# Design review: a nanobody against a Streptomyces DUF2267 protein

The starting design is a 126-residue nanobody that rests its CDR1 and CDR3 loops against helices and loops of a DUF2267 domain-containing protein from Streptomyces.

Target sequence: MISHRHLVEEVASRARLGDEEAADAAVHLVLAALSSRLDPSHREHLRQAVPPHERGALDIGALRHGDAAGRGGEAPHGSADPLDELLADVARPVDATPEQALFLARTVVSRITAADTGLEADLRGALPDEFGPLFTESGPRSGRPDR

Starting design: EVQLVESGGGVVQPGGSLRLSCAASGFPVSLFSMYWYRQAAGIERELIASISPVGDTKYVDSVKGRFTISRDNSENTMYLQMNSLRAEDTGLYYCARPRVRIGWDDSPSRDGYLYWGQGTLVTVSS

Structure prediction before any mutation:
């Protein structure tokens, strides 16, 4: 299990975020977005793989699981790509682009799955196939805009 | 988009109570620091209460013991319970959330940018 400090520092470093508060927000947003799309069994596996400081985000995400409209916006269109919906949940709170949100999500997933053998396979199996891009190993900041 | 909508303001006699609400959309309230500000006529907005993501609360001295900040994650709403109201508490009350700075742009950004609601008016008068 990766420590809270190490997780936040790695996300801040890899994404070149302005401070650790921004990295902390990004980590929690990604975890909440994943949690809202996992059943209780897979959510519990994810919970065991993250530090105690991050577990509140999973609980927040769980509140959205099964909501008719999801995120206070309103009913989603039935043809929306599920990955696009996850990326919007990460991007909207911080005024990020979908590309920035994808890079943040990949970074968080990469760091938590590197520290927990078997977690990546379980997440891949629990999430729709459209979520494949979350699991692409891209150590460099491949999604980084304008830098 | 991030939105904050305050409600619950009104007219109340000195010694009375009001509960203000800040309904949030576009983000989970428990994942960000959240603030209450107030603005009396002719005065700059004053931070009066805050709650951190882990639930730590802080208050300015003038409201300690009378005001309580809280939140409800299932309703995605922050509250300010105001008791023992005084004429000096009259003003517009705003909720606010920090803008998270995504540092992928080399252009400097100004510290202190917040998302604001539209405010709710509290009038304490006999």
């Amino acid at each position: 299990m990766i420590s809270h400090r190490h997780l936040v520092e790695e996300v801040a470093s890899r994404a070149r975020l302005g401070d650790e508060e921004a990295a902390d927000a990004a980590v929690h947003l990604v975890l909440a977005a994943l949690s809202s799309r996992l059943d209780p069994s897979h959510r519990e596996h994810l919970r065991q793989a993250v530090p105690p400081h991050e577990r509140g985000a999973l609980d927040i995400g769980a509140l959205r699981h099964g909501d008719a409209a999801g995120r206070g916006g309103e009913a989603p269109h039935g043809s929306a790509d599920p990955l696009d919906e996850l990326l919007a949940d990460v991007a909207r709170p911080v005024d990020a682009t979908p590309e920035q949100a994808l890079f943040l999500a990949r970074t968080v997933v990469s760091r938590i799955t590197a520290a927990d053998t078997g977690l990546e396979a379980d997440l891949r199996g629990a999430l729709p196939d459209e979520f494949g891009p979350l699991f692409t190993e891209s150590g460099p900041r491949s999604g980084r805009p304008d830098r | 988009e991030v939105q904050l909508v305050e409600s619950g303001g009104g007219v109340v006699q000195p010694g009375g109570s009001l509960r203000l609400s800040c309904a949030a959309s576009g983000f989970p309230v428990s994942l960000f620091s959240m603030y209450w500000y107030r603005q009396a006529a002719g005065i700059e907005r004053e931070l009066i209460a805050s709650i951190s993501p882990v639930g730590d609360t802080k208050y300015v001295d003038s409201v300690k013991g009378r005001f309580t900040i809280s939140r409800d994650n299932s309703e995605n709403t922050m509250y300010l319970q105001m008791n023992s109201l005084r004429a000096e508490d009259t003003g517009l009350y705003y909720c606010a959330r920090p803008r998270v700075r995504i540092g992928w742009d080399d252009s400097p950004s100004r510290d202190g940018y917040l998302y604001w609601g539209q405010g709710t008016l509290v009038t304490v008068s006999s």

Residues are numbered sequentially along each chain, not by an antibody scheme. In CDR1, Pro28, Ser30, Leu31 and Phe32 cover a mostly nonpolar target surface that includes Leu29, Ile60 and Pro93. In CDR3, Val100 and Ile102 meet target Val94, and Trp104 lies against target Arg16 and Gln100.

All structures and outcomes here are computed predictions for the interface, not measurements. Each step mutates the parent sequence, meaning the best design so far.

## 1. Proline 28 to arginine

Pro28, in CDR1, rests against target Ile60. Carrying arginine here, the binder is predicted to attach far less firmly, so the parent sequence stays. The variant cannot be placed reliably on the target. The loop as it stands may struggle to accommodate a long, charged side chain in place of a rigid ring.

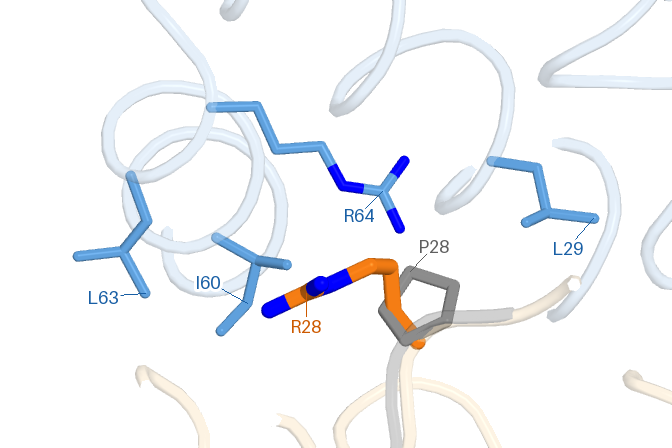
Proline 28 to arginine, overlaid on the parent pose near target Ile60 and Arg64, with the old side chain gray, the new one orange and target residues blue. In every panel, a dashed line is a polar contact in that particular model; a bond that most other predictions lack is treated as absent in the text.

## 2. Tyrosine 113 to arginine

Tyr113, in CDR3, has no consistent contact with the target. In simulations of the complex, the arginine variant is predicted to bind far less favorably than the parent sequence and is dropped. No dependable binding position emerges, and the old contacts do not explain the loss.

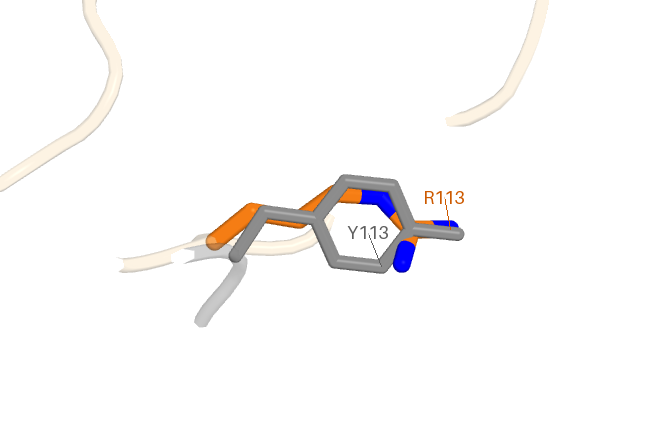
Tyrosine 113 to arginine, with no target residue close enough to draw.

## 3. Proline 28 to arginine, arginine 101 to isoleucine

Pro28 touches target Ile60, while Arg101 in CDR3 only grazes target Ala22. With both mutations, the modelled complex seems far more loosely bound, and neither is kept. Its geometry is uncertain, and a nonpolar residue at 101 evidently does not rescue Arg28.

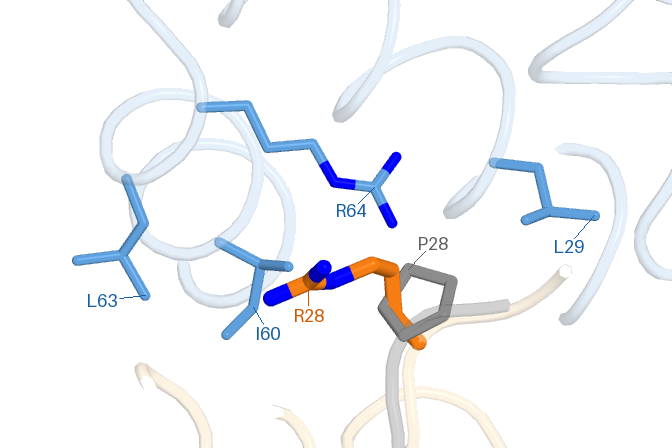
Proline 28 to arginine, overlaid on the parent pose near target Leu29, Ile60, Leu63 and Arg64.

## 4. Arginine 97 to leucine, tryptophan 104 to glutamate

Both CDR3 residues hydrogen-bond to the target backbone, Arg97 at Pro93 and Trp104 at Ala15. Trp104 also lies against target Arg16, Gln100, Phe103 and Pro145. The variant is predicted to leave the binder far less able to bind, and is discarded. It finds no clear placement. Lost hydrogen bonds or aromatic packing could be responsible, but the mutations cannot be judged separately.

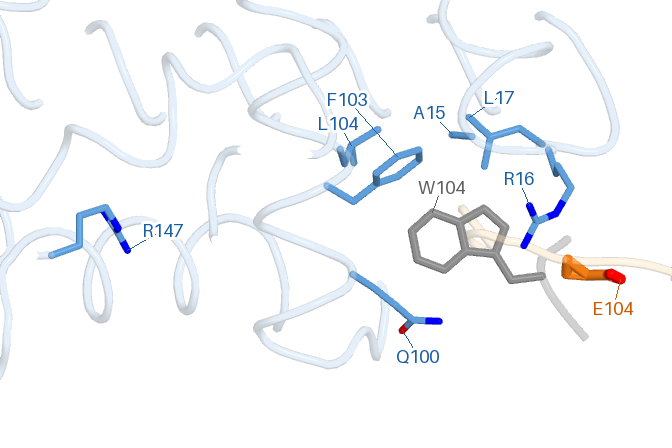
Tryptophan 104 to glutamate, near target Ala15, Arg16, Gln100 and Phe103.

## 5. Glycine 103 to alanine, tryptophan 104 to tyrosine

Gly103 brushes target Arg16 and Leu17, beside the broad contact made by Trp104. Carrying alanine and tyrosine, the binder is expected to attach far less firmly, so the parent sequence stands. New contacts cannot be assigned. An aromatic ring at 104 is apparently not enough in this pair, and alanine may restrict a turn that glycine allows.

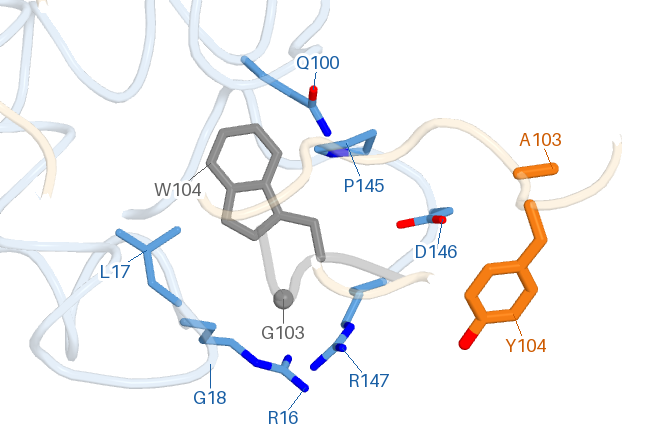
Glycine 103 to alanine and tryptophan 104 to tyrosine, overlaid on the parent pose near target Arg16, Leu17 and Gln100.

## 6. Phenylalanine 32 to tyrosine

Phe32, in CDR1, nestles among target Leu29, Pro93 and Val94. In simulations, the tyrosine variant is computed to bind far less favorably than the parent sequence and is set aside. Its position on the target is unresolved. The only addition is a hydroxyl, which suggests that this nonpolar site lacks the room or a hydrogen-bond partner for it.

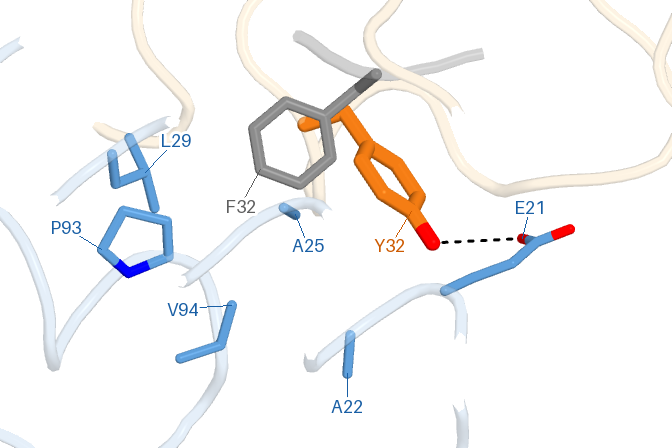
Phenylalanine 32 to tyrosine, among target Ala25, Leu29, Pro93 and Val94.

## 7. Glycine 103 to glutamine, tryptophan 104 to arginine

Gly103 skims target Arg16 and Leu17, while Trp104 supplies packing and a hydrogen bond to target Ala15. With these mutations, the predicted complex seems more loosely bound, and the parent sequence remains.

Both new residues only graze target Arg16. Binder Ile102 gains contact with target Gln100, but Pro28 leaves target Ile60 and Arg99 loses its salt bridge to target Asp95. A positive charge placed beside Arg16 may contribute to the loss.

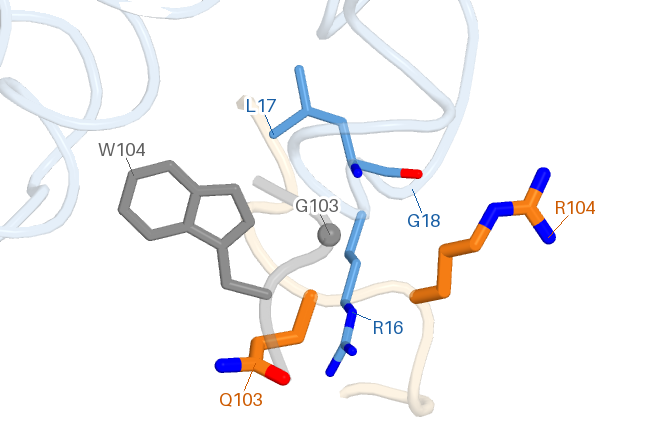
Glycine 103 to glutamine and tryptophan 104 to arginine near target Arg16, Leu17 and Gly18, with the old binder overlaid on the new pose.

## 8. Serine 30 to methionine

Ser30, in CDR1, sits against target Ile60. Methionine is predicted to leave the binder less able to bind, and is not kept.

Met30 still touches Ile60, but binder Pro28 and framework Asn73 no longer do. Asn73 instead meets target Leu63 and, like binder Asn76, hydrogen-bonds to target Arg64. The larger side chain probably pushes its neighbors off Ile60, at a cost the new bonds do not repay.

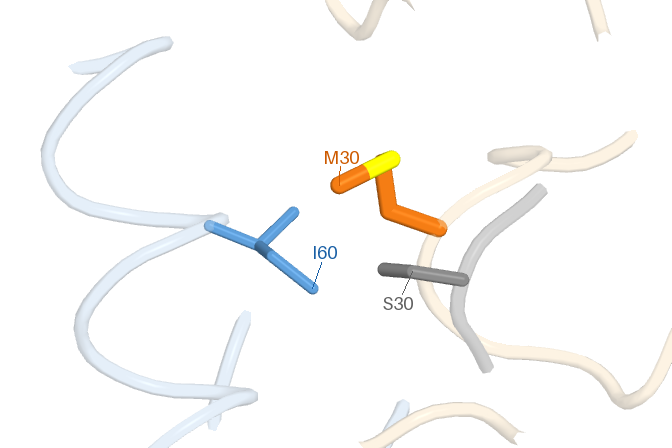
Serine 30 to methionine, beside target Ile60.

## 9. Arginine 97 to valine, aspartate 106 to glutamate

Arg97 hydrogen-bonds to the backbone of target Pro93, while Asp106, also in CDR3, has no lasting target contact. Carrying both mutations, the binder is predicted to attach far less firmly, and both are dropped. No reliable arrangement is found. Like leucine in step 4, valine has no side-chain hydrogen-bond donor, a plausible shared cause that neither step isolates.

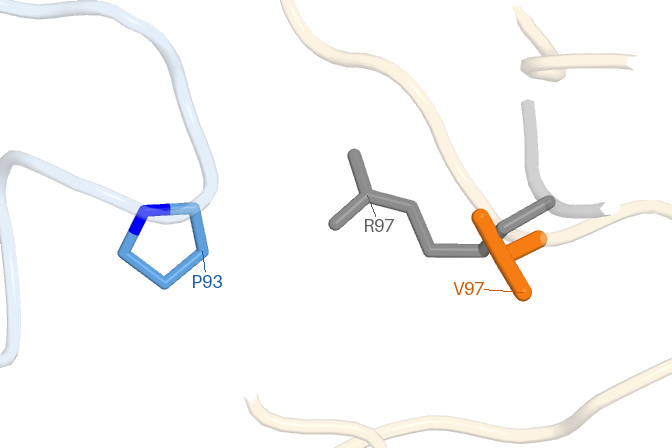
Arginine 97 to valine, beside target Pro93.

## 10. Proline 28 to arginine, serine 30 to glycine

Both original CDR1 residues lean on target Ile60. In simulations, this variant is predicted to bind more favorably than the parent sequence and replaces it.

Arg28 lies against Ile60, which Gly30 hardly reaches. Binder Leu31 gains contact with target Ala32, and Val54 with target His53. Since Arg28 alone fares badly in step 1, glycine probably supplies the space or backbone freedom it needs. Glycine alone is untested.

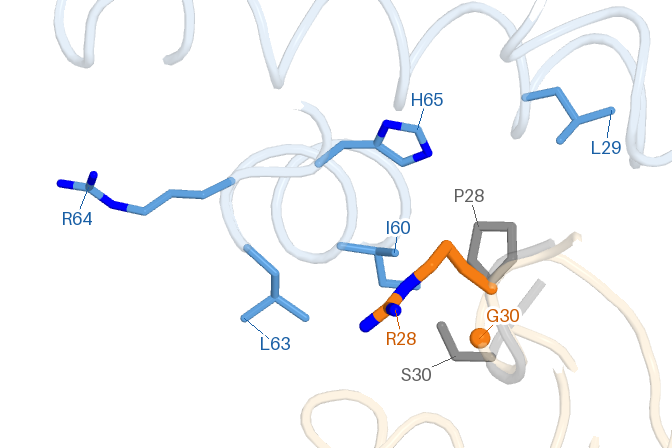
Proline 28 to arginine and serine 30 to glycine, near target Leu29, Ile60 and Arg64.

## 11. Leucine 31 to glutamine, valine 100 to glutamine

Leu31 contacts target His28, Leu29, Ala32, Ala57 and Ile60, and Val100 contacts target Ala22 and Val94. With glutamine at both, the modelled complex seems far more loosely bound, so the parent sequence stays. The variant has no settled placement. Burying polar amides against these largely hydrophobic patches is likely costly, though either mutation could dominate.

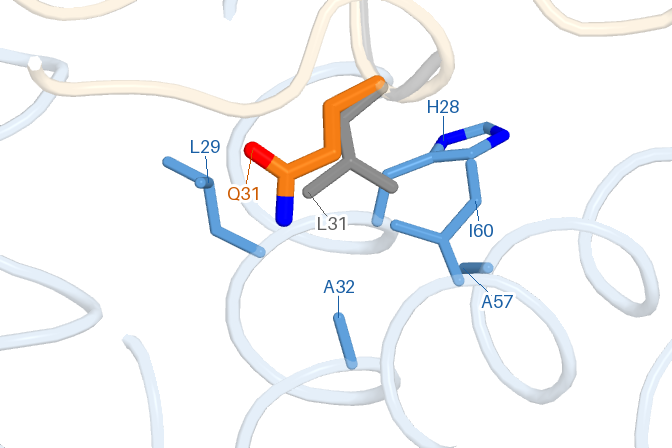
Leucine 31 to glutamine, overlaid on the parent pose among target His28, Leu29, Ala32, Ala57 and Ile60.

## 12. Arginine 28 to lysine, tyrosine 35 to lysine

Arg28 rests on target Ile60, and Tyr35, also in CDR1, lightly touches target Glu21. The variant is expected to leave the binder about as able to bind, and the parent sequence is retained.

Lys28 keeps the Ile60 contact, Lys35 forms a salt bridge with Glu21, and binder Ser33 hydrogen-bonds to the same glutamate. However, Phe27 loses target Pro93 and Ile102 loses target Ala96. The polar gains and packing losses may cancel.

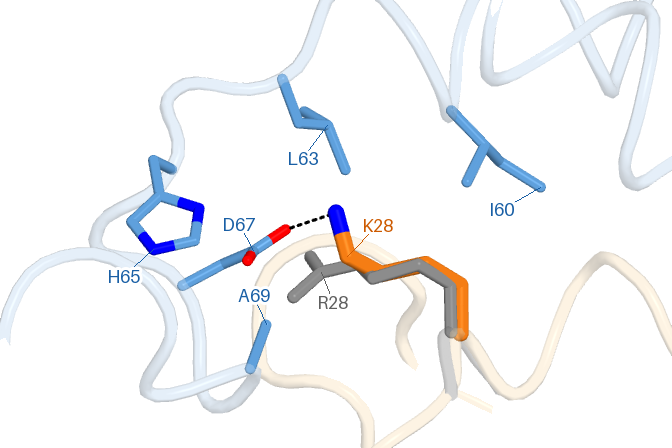
Arginine 28 to lysine, near target Ile60, Leu63 and Asp67.

## 13. Tyrosine 113 to arginine

In the parent sequence with Arg28 and Gly30, Tyr113 still has no regular target partner. Carrying arginine, the binder is predicted to attach far less firmly, and the mutation is dropped. As in step 2, the placement is uncertain and the contacts offer no explanation.

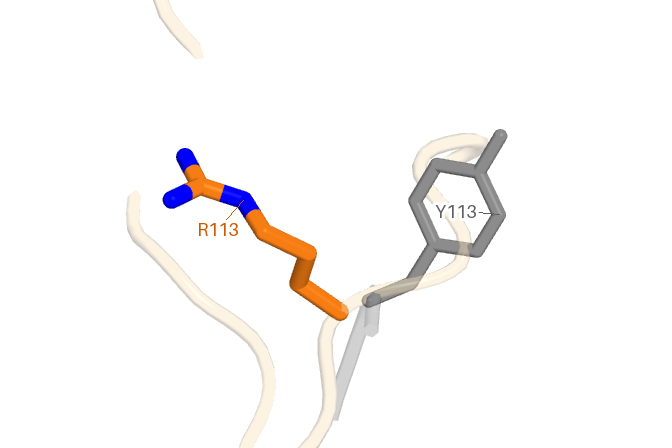
Tyrosine 113 to arginine, overlaid on the parent pose with no target residue close enough to draw.

## 14. Valine 54 to serine, valine 100 to serine

Val54, in CDR2, meets target His53, and Val100 sits against target Ala22 and Val94. In simulations, the double serine variant is computed to bind far less favorably than the parent sequence and is discarded. No trustworthy geometry results. Together with step 11, this suggests that position 100 needs a nonpolar side chain, although both steps include a second mutation.

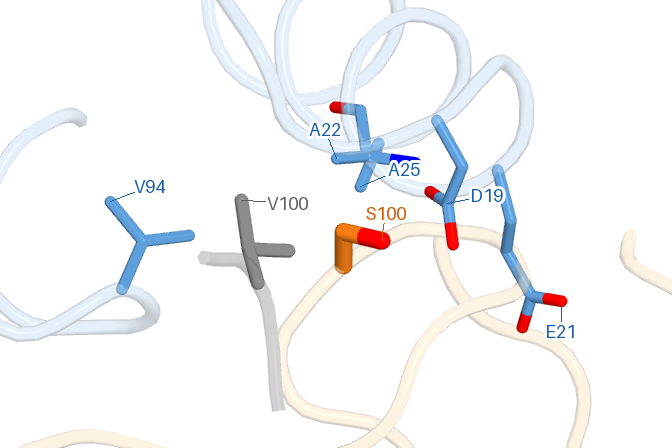
Valine 100 to serine, overlaid on the parent pose near target Ala22, Ala25 and Val94.

## 15. Phenylalanine 32 to methionine, tryptophan 104 to glutamate

Phe32 now touches target Ala25, Leu29, Pro93 and Val94, while Trp104 touches target Arg16, Gln100, Phe103 and Pro145. With both mutations, the predicted complex seems more tightly bound, and the variant becomes the parent sequence.

Met32 keeps the Ala25 and Leu29 contacts, Glu104 forms a salt bridge with Arg16, and Gly103 gains a backbone hydrogen bond to target Ala15. Flexible nonpolar packing and charge pairing may both help, but their shares are unknown. Glu104 also appears in step 4, so that loss may reflect Leu97 or the different surrounding sequence.

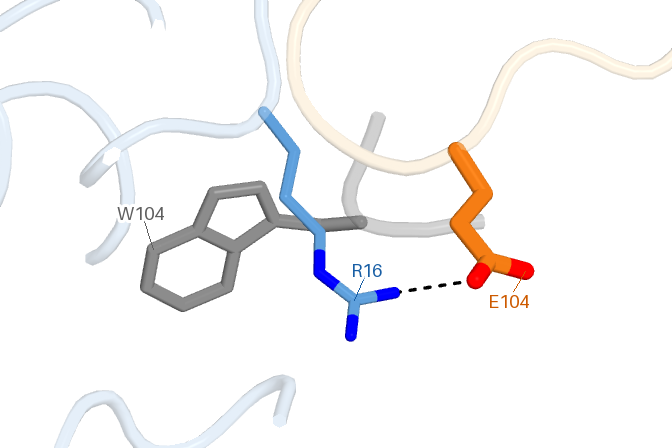
Tryptophan 104 to glutamate beside target Arg16, with the old binder overlaid on the new pose.

## 16. Tyrosine 113 to arginine

With Met32 and Glu104 in place, Tyr113 still makes no sustained target contact. The arginine variant is predicted to leave the binder better able to bind, and is carried forward.

Arg113 forms a salt bridge with target Asp19. Binder Val100 reaches target Leu17, and Asp105 gains a backbone hydrogen bond to target Arg16. Meanwhile, Leu31, Asn73 and Ile102 lose contact with target Leu29, Ile60 and Leu17, respectively. Given steps 2 and 13, the mutations from step 15 probably position CDR3 so that arginine can reach Asp19.

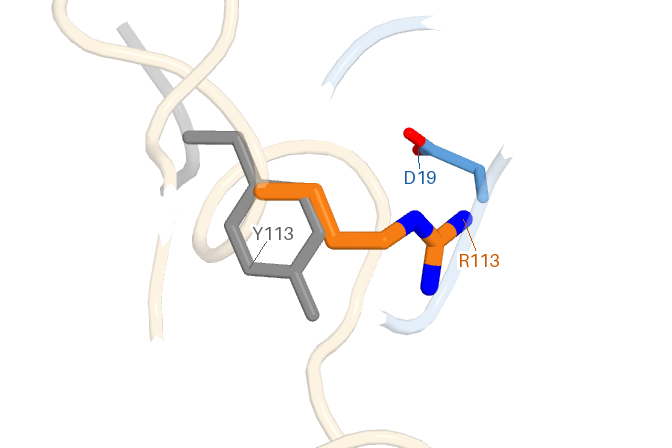
Tyrosine 113 to arginine, beside target Asp19.

## What this target wants from a binder

The best design comes from step 16 and carries Arg28, Gly30, Met32, Glu104 and Arg113. It is predicted to bind far better than the start, with a confidently modelled interface.

Final design: EVQLVESGGGVVQPGGSLRLSCAASGFRVGLMSMYWYRQAAGIERELIASISPVGDTKYVDSVKGRFTISRDNSENTMYLQMNSLRAEDTGLYYCARPRVRIGEDDSPSRDGRLYWGQGTLVTVSS

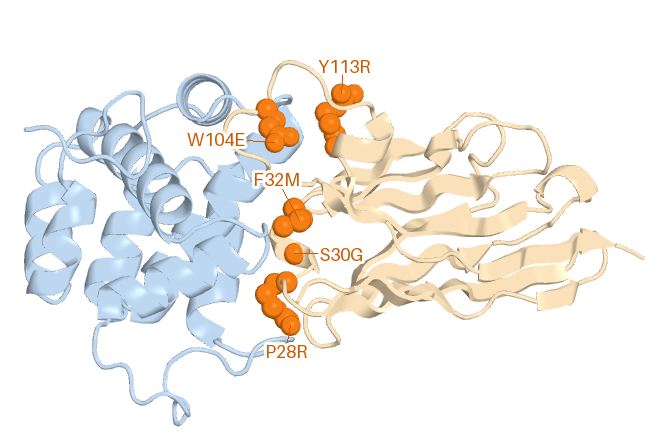
The whole final complex, with the target pale blue, the binder pale orange and side chains that differ from the start as orange spheres.

The predictions favor a nonpolar core. Binder Leu31 covers target Ala32, Ala57 and Ile60, and Met32 covers target Ala25 and Leu29. Val100 meets target Leu17, Ala22 and Val94, while Ile102 meets target Gln100 and Leu104. A long, basic side chain at 28 suits the target's Ile60 surface when paired with glycine at 30.

Around that core, they favor matched polar groups: Arg97 bonded to the backbone of target Pro93, and Arg113 paired with target Asp19. The flexible, acidic stretch from Gly103 to Asp105 bonds to the backbone of target Ala15 and Arg16. In the final model, the salt bridge to Arg16 comes from Asp105 rather than Glu104.

The predictions disfavor methionine at 30 and tyrosine at 32. Paired mutations also argue, less directly, against polar residues at 31, 54 and 100, aliphatic ones at 97 and a positive charge at 104. Context matters too: Arg113 is favored only once Met32 and Glu104 are present, so a rejected mutation can merit another test after the interface changes.